Mutating a nanobody against a peptidyl-prolyl isomerase

The target was a peptidyl-prolyl cis-trans isomerase, an enzyme that speeds rotation about the peptide bond preceding proline.

Target sequence: MPSGVVVQTLTKGTGPSPKASDSVKVHYRGTLTDGKEFDSSYKRGQPISFPLNRVIPCWTEGVQKMQVGGKAKLTCPAATAYGANGVPGTIPPNATLNFEVELLGIGG

Starting nanobody: QVQLQESGGGLVQAGGSLRLSCKASGITISDYPMTWYRQAPGKERELVALINTVGSTLTVDSVKGRFTISRDNVQNTVYLEMNNLKPEDTAVYYCNARHIIENVEYWGQGTQVTVSS

The predicted pose of the binder on its target:
């Protein structure tokens, strides 16, 4: 992708693909490039829903490539995530992020 | 609507302890990195402590060993336990929530902590 976002399909879903205007229900796990986990819905035991037009650009772009029932790995260059600022104590400056995303549904 | 409400501030003598609370509504705090910031008169707002969604915590060096961040997911509340307080800890303390995936940030209105010598 021109943004540098990489979407690697792990499981191809059979359902529809979301649009940027949709909310998506997901399980996900986020790691830094060294494998350090910074976030996980699996650890909390409950999926979470996000409006795709109010998430980091990596997810807005990448999750639209998925189908419901599918699972993918997203590689998010810093420019599509938190850039030079990062998130203090969680995401270092200029970090590339990896996400495993399981798309469970569209709509809230 | 999302609301963060801080409480537990007040006047305390040096060496004393306080526990700040940040009650959230409209969000589930276990989904958010939660952060305490403070702003002393004439200074910029500074990070004090955070707890991420996987339970890992960070405290800044100036308060390390004295302040502890924690959360109660049942009560949807984040705490800052402050021990061995010093006059330089005097500030307005703010609760902050920012979801790592959503590009949205929420702030409380702040609670005053004043540490007298």
């Amino acid at each position: 992708m021109p943004s540098g976002v990489v979407v690697q399909t792990l499981t191809k879903g059979t359902g529809p693909s979301p649009k940027a205007s949709d909310s998506v229900k997901v399980h996900y796990r986020g790691t830094l490039t060294d494998g350090k986990e910074f976030d996980s819905s699996y650890k909390r035991g409950q999926p979470i829903s996000f409006p795709l037009n109010r998430v980091i650009p990596c997810w807005t772009e990448g999750v639209q490539k998925m189908q419901v029932g599918g699972k993918a790995k997203l590689t998010c260059p810093a420019a599509t995530a938190y850039g030079a600022n990062g998130v203090p104590g969680t995401i270092p400056p200029n970090a590339t992020l990896n996400f495993e995303v399981e798309l469970l549904g569209i709509g809230g | 609507q999302v609301q963060l409400q801080e409480s537990g501030g007040g006047l305390v003598q040096a060496g004393g302890s306080l526990r700040l609370s940040c009650k959230a509504s409209g969000i589930t705090i276990s989904d958010y990195p939660m952060t305490w910031y403070r702003q002393a008169p004439g200074k910029e707002r500074e990070l004090v402590a955070l707890i991420n969604t996987v339970g890992s915590t960070l405290t800044v060096d100036s308060v390390k060993g004295r302040f502890t961040i924690s959360r109660d997911n049942v009560q949807n509340t984040v705490y800052l336990e402050m021990n061995n307080l010093k006059p330089e800890d005097t500030a307005v303390y703010y609760c902050n929530a920012r979801h790592i995936i959503e590009n949205v940030e929420y702030w409380g209105q702040g609670t005053q902590v004043t540490v007298s010598s």

The site included the target's aromatic residues Y28, F38, F50, W59, Y82 and F99, along with V55 and I56. It also took in a largely polar stretch from E37 to R44 and a loop from V87 to I91.

Structures were predicted and variants were judged by a computed score for the interface, with nothing measured experimentally. Each variant was made from the best design so far, the incumbent. Mutations always refer to the nanobody, and numbering runs sequentially along each chain, without an antibody scheme.

1. S30D/I100M strengthened the modelled interaction and became the incumbent. The starting nanobody could not be placed reliably, but now M100 in CDR3 lay against target F38, D39, Y82, V87, T90 and I91, with its backbone hydrogen-bonded to Y82. In CDR1, D30 rested against target R44. A flexible methionine plausibly suited that mostly hydrophobic surface, and an acid the nearby arginine, though their contributions could not be separated.

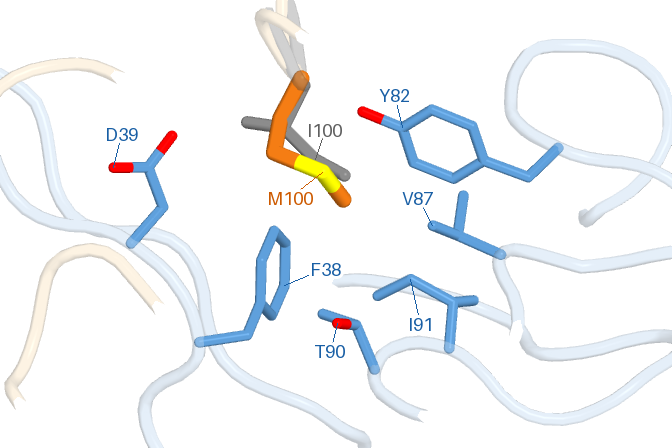
I100M among target F38, D39, Y82, V87, T90 and I91, with the old side chain gray, the new one orange and target residues blue. Throughout, dashed lines are the polar contacts of just the one model drawn; some don't hold up in repeat predictions, and the text doesn't count them.

2. T28S/N52T ranked lower than the incumbent and had no dependable placement. Nanobody T28 had made no consistent contact, and N52 in CDR2 had only grazed target F38. Such sparse contacts did not explain the loss.

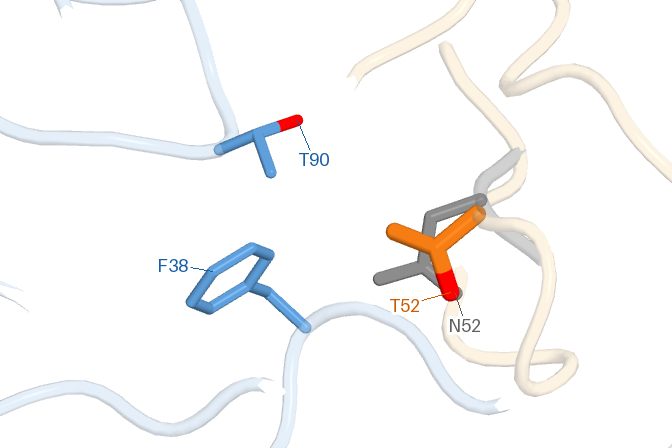
N52T beside target F38 and T90.

3. The predicted effect of L50Y/H99N was strongly negative. Nanobody L50 had brushed target P88, G89 and T90, while H99 in CDR3 had leaned on target F50. The variant's position became uncertain, perhaps because tyrosine crowded the loop or because asparagine could not replace a ring against phenylalanine.

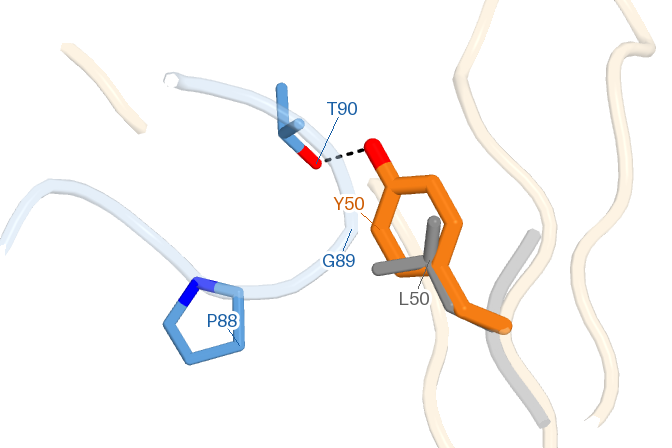
L50Y next to target P88, G89 and T90.

4. L58I/V104T left the ranking essentially unchanged, and the incumbent stayed. Isoleucine met target G89 as leucine had, and nanobody position 104 made no lasting contact with either side chain. Nanobody T53 gained packing and a hydrogen bond with target R44, to no evident net benefit.

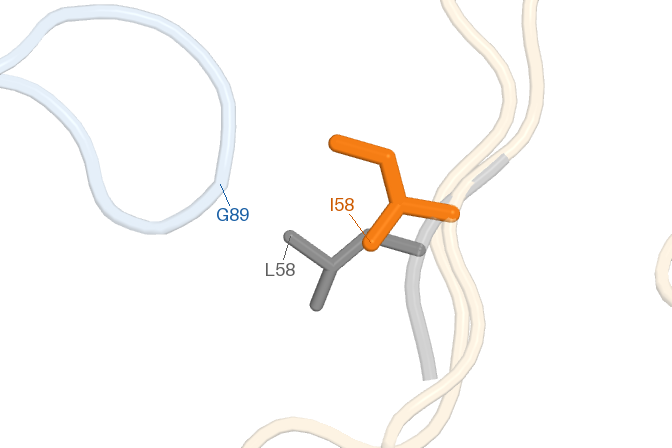
L58I alongside target G89.

5. M100E/I101F was far inferior by the score, with no reliable binding geometry. Nanobody I101 had nestled among target Y28, F50, V55, W59 and F99, sharing a backbone-to-backbone hydrogen bond with target I56. Phenylalanine may have been too bulky for that pocket, while glutamate would have brought a charge into the largely nonpolar surroundings of M100. Either could have been responsible.

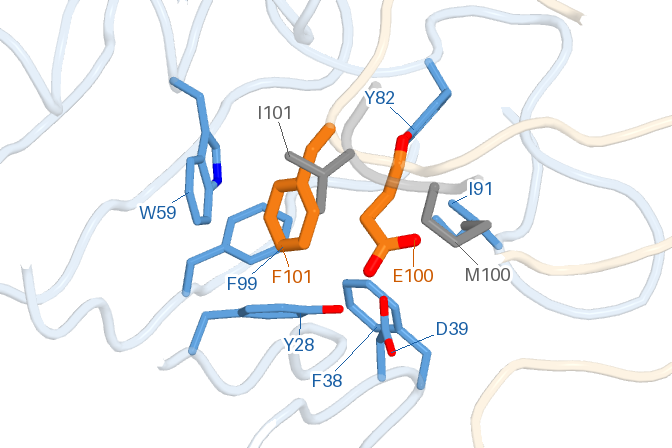
I101F and M100E with target Y28, F38, D39, W59, Y82, I91 and F99.

6. With D31I/E102D, the modelled interaction got weaker and the placement became uncertain. Nanobody D31 had touched target R44 and I48 and formed a salt bridge with the arginine, which isoleucine could not do. Nanobody E102 had lain against target F50, and the shorter aspartate offered less hydrocarbon to such a ring. Which mattered more was unresolved.

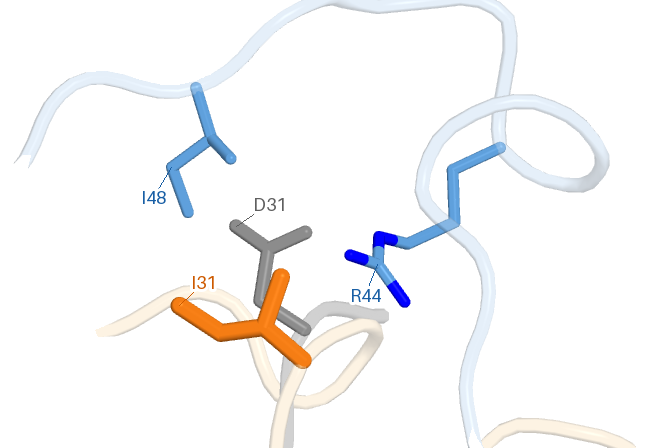
D31I near target R44 and I48.

7. L58R/R98H/E102L ranked much higher, and all three mutations were carried forward. Their partners stayed the same: L102 met target F50, H98 met target V87, and R58 kept only a light touch on target G89. Nanobody T53 gained a hydrogen bond to target R44, while D30 and D31 stopped packing against that residue. Removing charged side chains from beside phenylalanine and valine was a plausible source of the gain, although no mutation was tested alone.

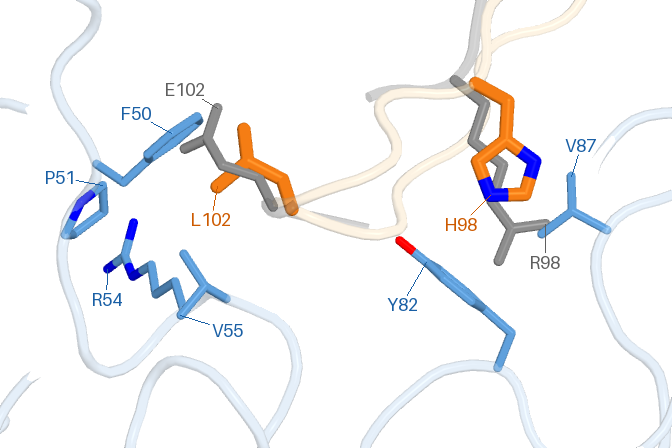
E102L and R98H with target F50, P51, R54, V55, Y82 and V87.

8. D31E/P33L had a large positive predicted effect and became the incumbent. Where proline had made no stable contact, L33 reached target T90, which nanobody M100 no longer touched. E31 stayed against target I48 but gave up the salt bridge to R44. Nanobody D30 returned to target R44, and T53 traded its hydrogen bond with that arginine for one to the backbone of target S40. The added reach at position 33 may have helped, and the salt bridge appeared dispensable.

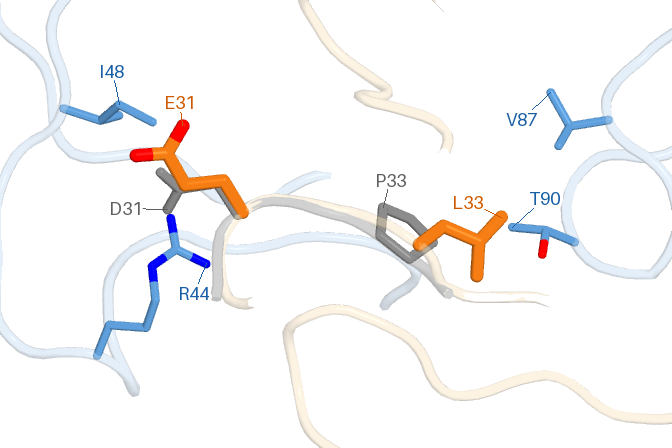
D31E and P33L with target R44, I48, V87 and T90.

9. L50F/N52Q/I101D made the modelled interaction much weaker, leaving no trustworthy placement. Nanobody L50 had rested on target G89, and N52 had skimmed target E37 and F38. I101 had filled the aromatic pocket, so the cost of burying an aspartate there was the likeliest explanation, though the CDR2 mutations may have contributed.

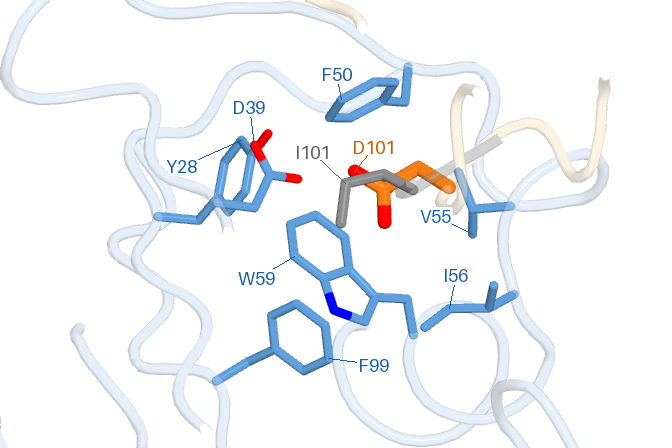
I101D, with the variant laid onto the earlier design's pose, among target Y28, D39, F50, V55, I56, W59 and F99.

10. L33R/L102I was inferior by the score. R33 kept the contact with target T90, reached V87, and hydrogen-bonded to T90 and the backbone of P88. Nanobody I102 still met target F50. The new bonds may not have repaid the cost of stripping water from arginine, or the branching of isoleucine may have suited CDR3 less well.

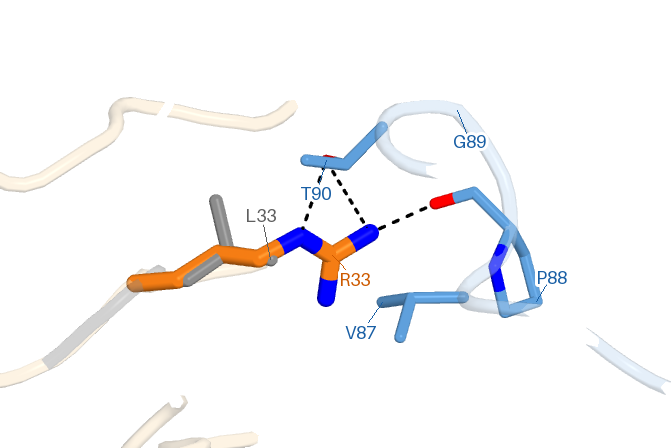
L33R beside target V87, P88, G89 and T90.

11. D30Y/E31Y/L33I ranked below the incumbent. Y30 hydrogen-bonded to the backbone of target R44, whereas D30 had bonded to that residue through its own backbone. Y31 touched target R44 as well as I48, and I33 stayed on target T90. Elsewhere, nanobody T53 switched from target S40 to R44, V54 exchanged target E37 for K43, and M100 lost target D39. The larger CDR1 side chains may have unsettled the neighboring loops.

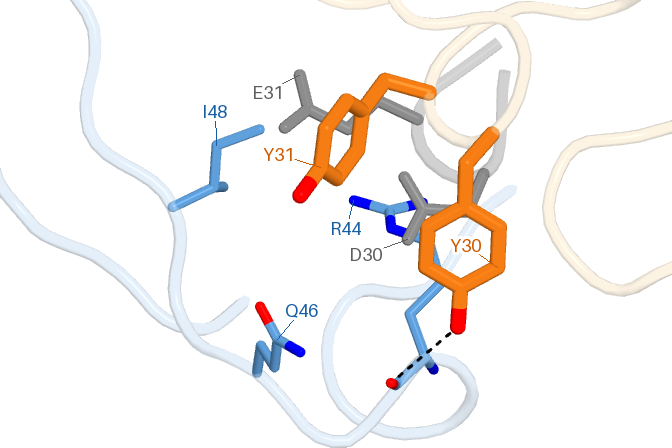
E31Y and D30Y near target R44, Q46 and I48.

12. For L33N/V54H/R58Y, the predicted effect was sharply negative. Nanobody V54 had lain along target E37, D39 and S40, with a backbone hydrogen bond to K43; histidine spread onto target F38 and K43 and bonded to E37 instead. However, N33 scarcely reached target T90, and Y58 touched target G89 without arginine's hydrogen bond to its backbone. Nanobody L50 also lost target G89, T53 its bond to target S40, and M100 its contact with target D39. A looser hold on the target's G89 and T90 was one possible cause.

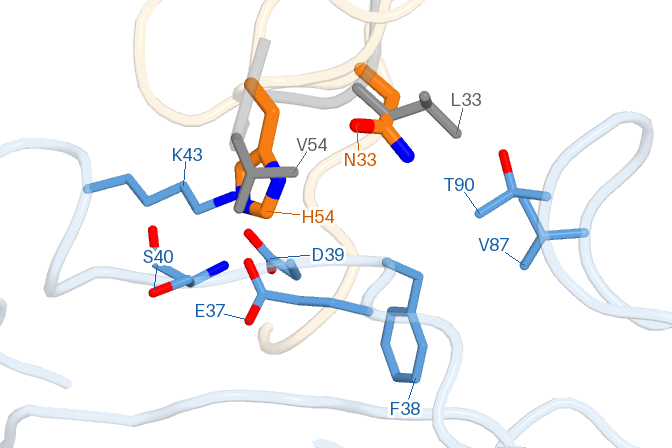
V54H and L33N with target E37, F38, D39, S40, K43, V87 and T90.

13. The modelled interaction weakened greatly with T53I/L102F. T53 had hydrogen-bonded to target D39 and the backbone of S40, whereas isoleucine, lacking a hydroxyl, merely sat against D39. F102 touched target V55 in addition to F50. Nanobody V54 gained packing with target K43, but D30 left target R44 and L33 left target T90. Lost polar pairing, a shift caused by the larger ring, or both could have accounted for the drop.

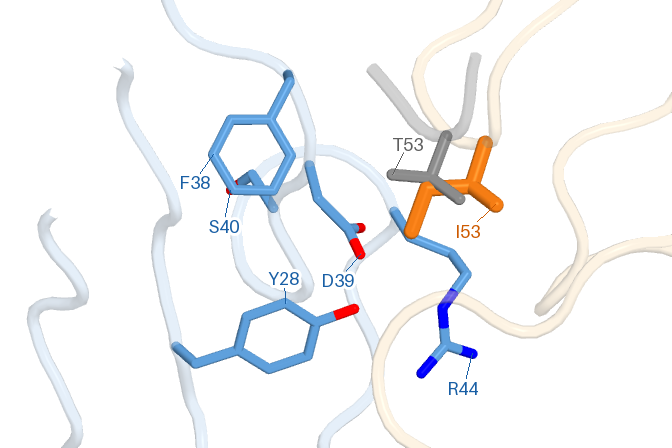
T53I among target Y28, F38, D39, S40 and R44.

14. I101Y/L102I ranked far lower. Y101 kept the backbone bond with target I56 and the contacts with Y28, W59 and F99, but exchanged F50 and V55 for F38 and D39, hydrogen-bonding to the latter. I102 touched target F50 and V55. Nanobody N52 and M100 took over target T90 from L33, and E31 reached target R44 as D30 lost its bond there. Nanobody L47 also left target P88. The rearrangement suggested that tyrosine fitted the pocket awkwardly, although L102I had also appeared in an earlier losing variant.

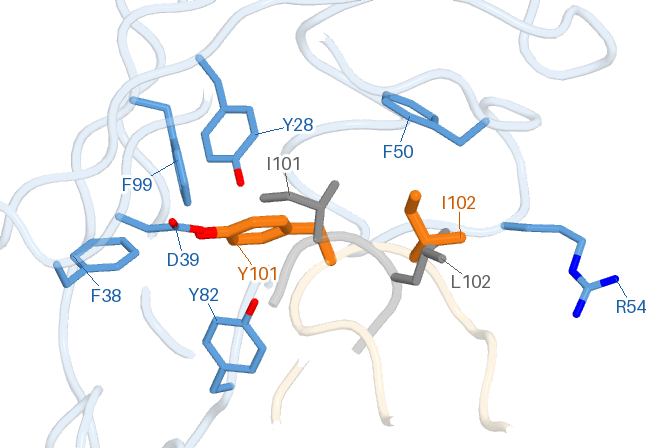
I101Y and L102I with target Y28, F38, D39, F50, R54, Y82 and F99.

15. T53Q/V54Y had a negative predicted effect. Q53 touched target D39 without either of threonine's hydrogen bonds. Y54 covered target E37 through S40 and K43, bonding to the backbone of D39 and S40. Meanwhile, nanobody D30 lost target R44 and M100 lost target D39. The broader contact at position 54 apparently did not make up for these losses.

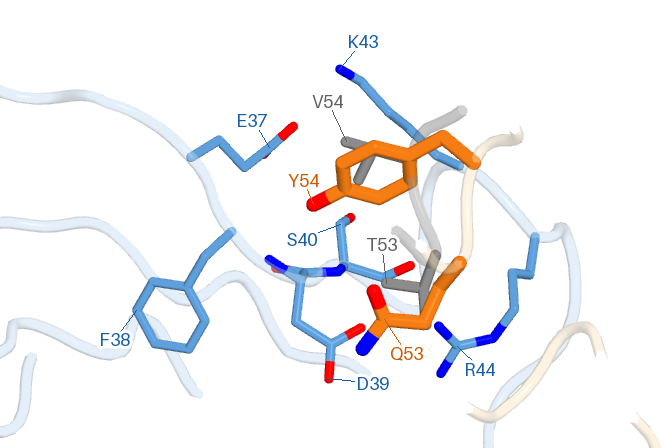
V54Y and T53Q beside target E37, F38, D39, S40, K43 and R44.

16. By the score, L33A/N52G was inferior to the incumbent. Neither small residue kept a regular contact, so position 33 lost target T90 and position 52 its faint touch on target E37 and F38. Nanobody M100 picked up target T90 and V54 packed against target K43, but the hydrogen bonds from D30 to target R44 and from T53 to target S40 disappeared. Trimming these side chains may have removed support for the surrounding interface.

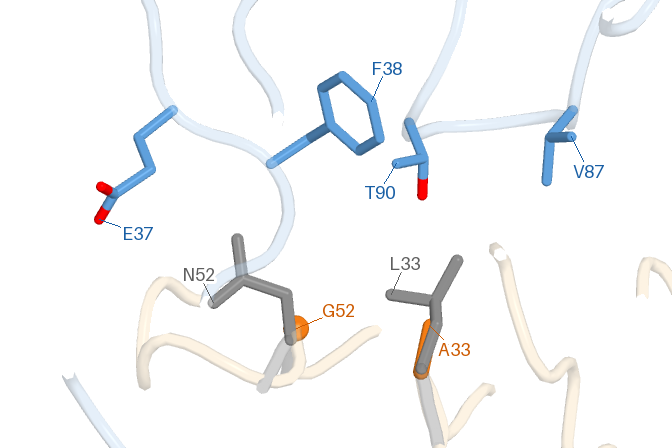
L33A and N52G with target E37, F38, V87 and T90.

17. H98V/I101L/L102Y gave a much weaker modelled interaction. V98 no longer held target V87. L101 retained target Y28, W59 and the backbone bond with I56 but lost F50, V55 and F99, suggesting that the pocket was sensitive to branching as well as hydrophobicity. Y102 extended from target F50 to P51, R54 and V55, and nanobody V54 gained packing with target K43. Against those gains, L33 left target T90, and D30 and T53 lost their respective bonds to target R44 and S40.

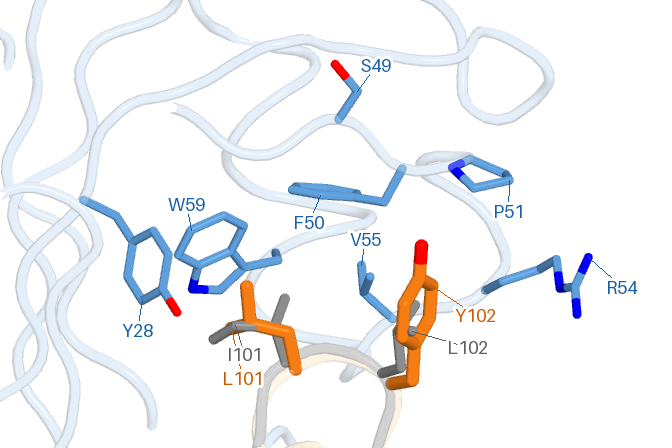
I101L and L102Y among target Y28, S49, F50, P51, R54, V55 and W59.

18. D30S/E31D ranked about level with the incumbent and was not kept. S30 only brushed target R44, giving up the packing and backbone hydrogen bond of D30. D31 kept target I48 while regaining packing and a salt bridge with R44, so one way of engaging the arginine seemed to substitute for another. Nanobody V54 also gained packing with target K43.

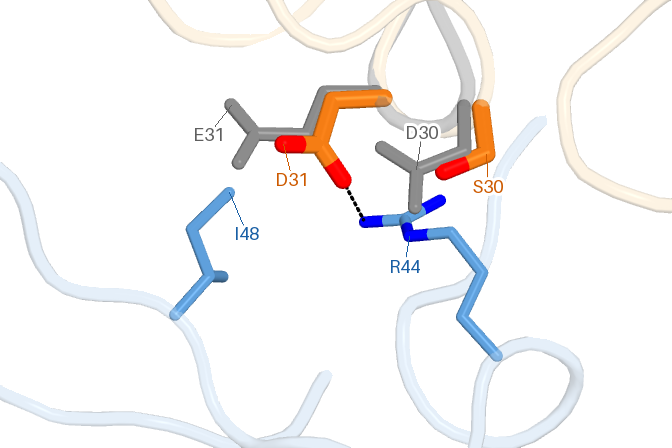
E31D and D30S near target R44 and I48.

The best design overall was variant 8, which differed from the start by S30D/D31E/P33L/L58R/R98H/I100M/E102L. It ranked far above the starting nanobody, and its interface was predicted with confidence.

Final sequence: QVQLQESGGGLVQAGGSLRLSCKASGITIDEYLMTWYRQAPGKERELVALINTVGSTRTVDSVKGRFTISRDNVQNTVYLEMNNLKPEDTAVYYCNAHHMILNVEYWGQGTQVTVSS

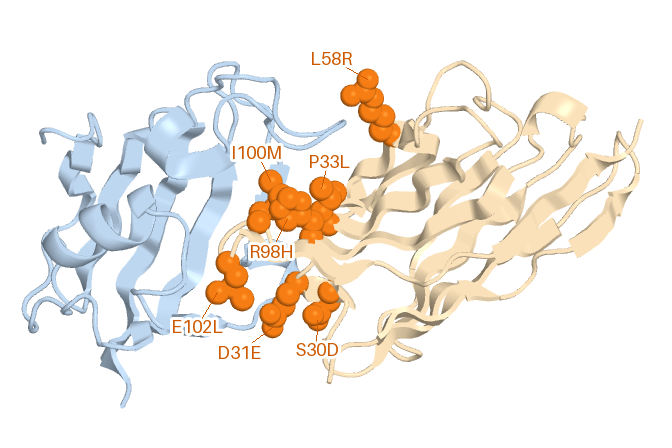
The whole final complex, with the target pale blue, the nanobody pale orange and the side chains that differ from the start as orange spheres.

The predictions favored a hydrophobic CDR3 of closely matched shape. Nanobody I101 occupied the pocket lined by target Y28, F50, V55, W59 and F99, and M100 lay against target F38, Y82, V87 and I91, with both anchored by backbone hydrogen bonds. Around them, H99 and L102 met target F50, H98 met target V87, and N103 met target I56 and Y82.

Outside CDR3, the preferred design had a small hydrogen-bonding threonine at position 53 for target D39 and S40, with a compact valine at 54. Leucines at 33, 47 and 50 and an arginine at 58 held target P88 to T90, while an acid at either 30 or 31 served target R44.

Because mutations always came in groups, the cautions for individual positions remain inferences. The predictions disfavored variants with acids at nanobody positions 100 to 102, a replacement for isoleucine at 101, aromatic rings at 50, 54 or 102, or no hydroxyl at 53. Extra contacts from larger side chains often came with losses elsewhere, and the predictions favored keeping the pocket fit and the surrounding hydrogen bonds intact together.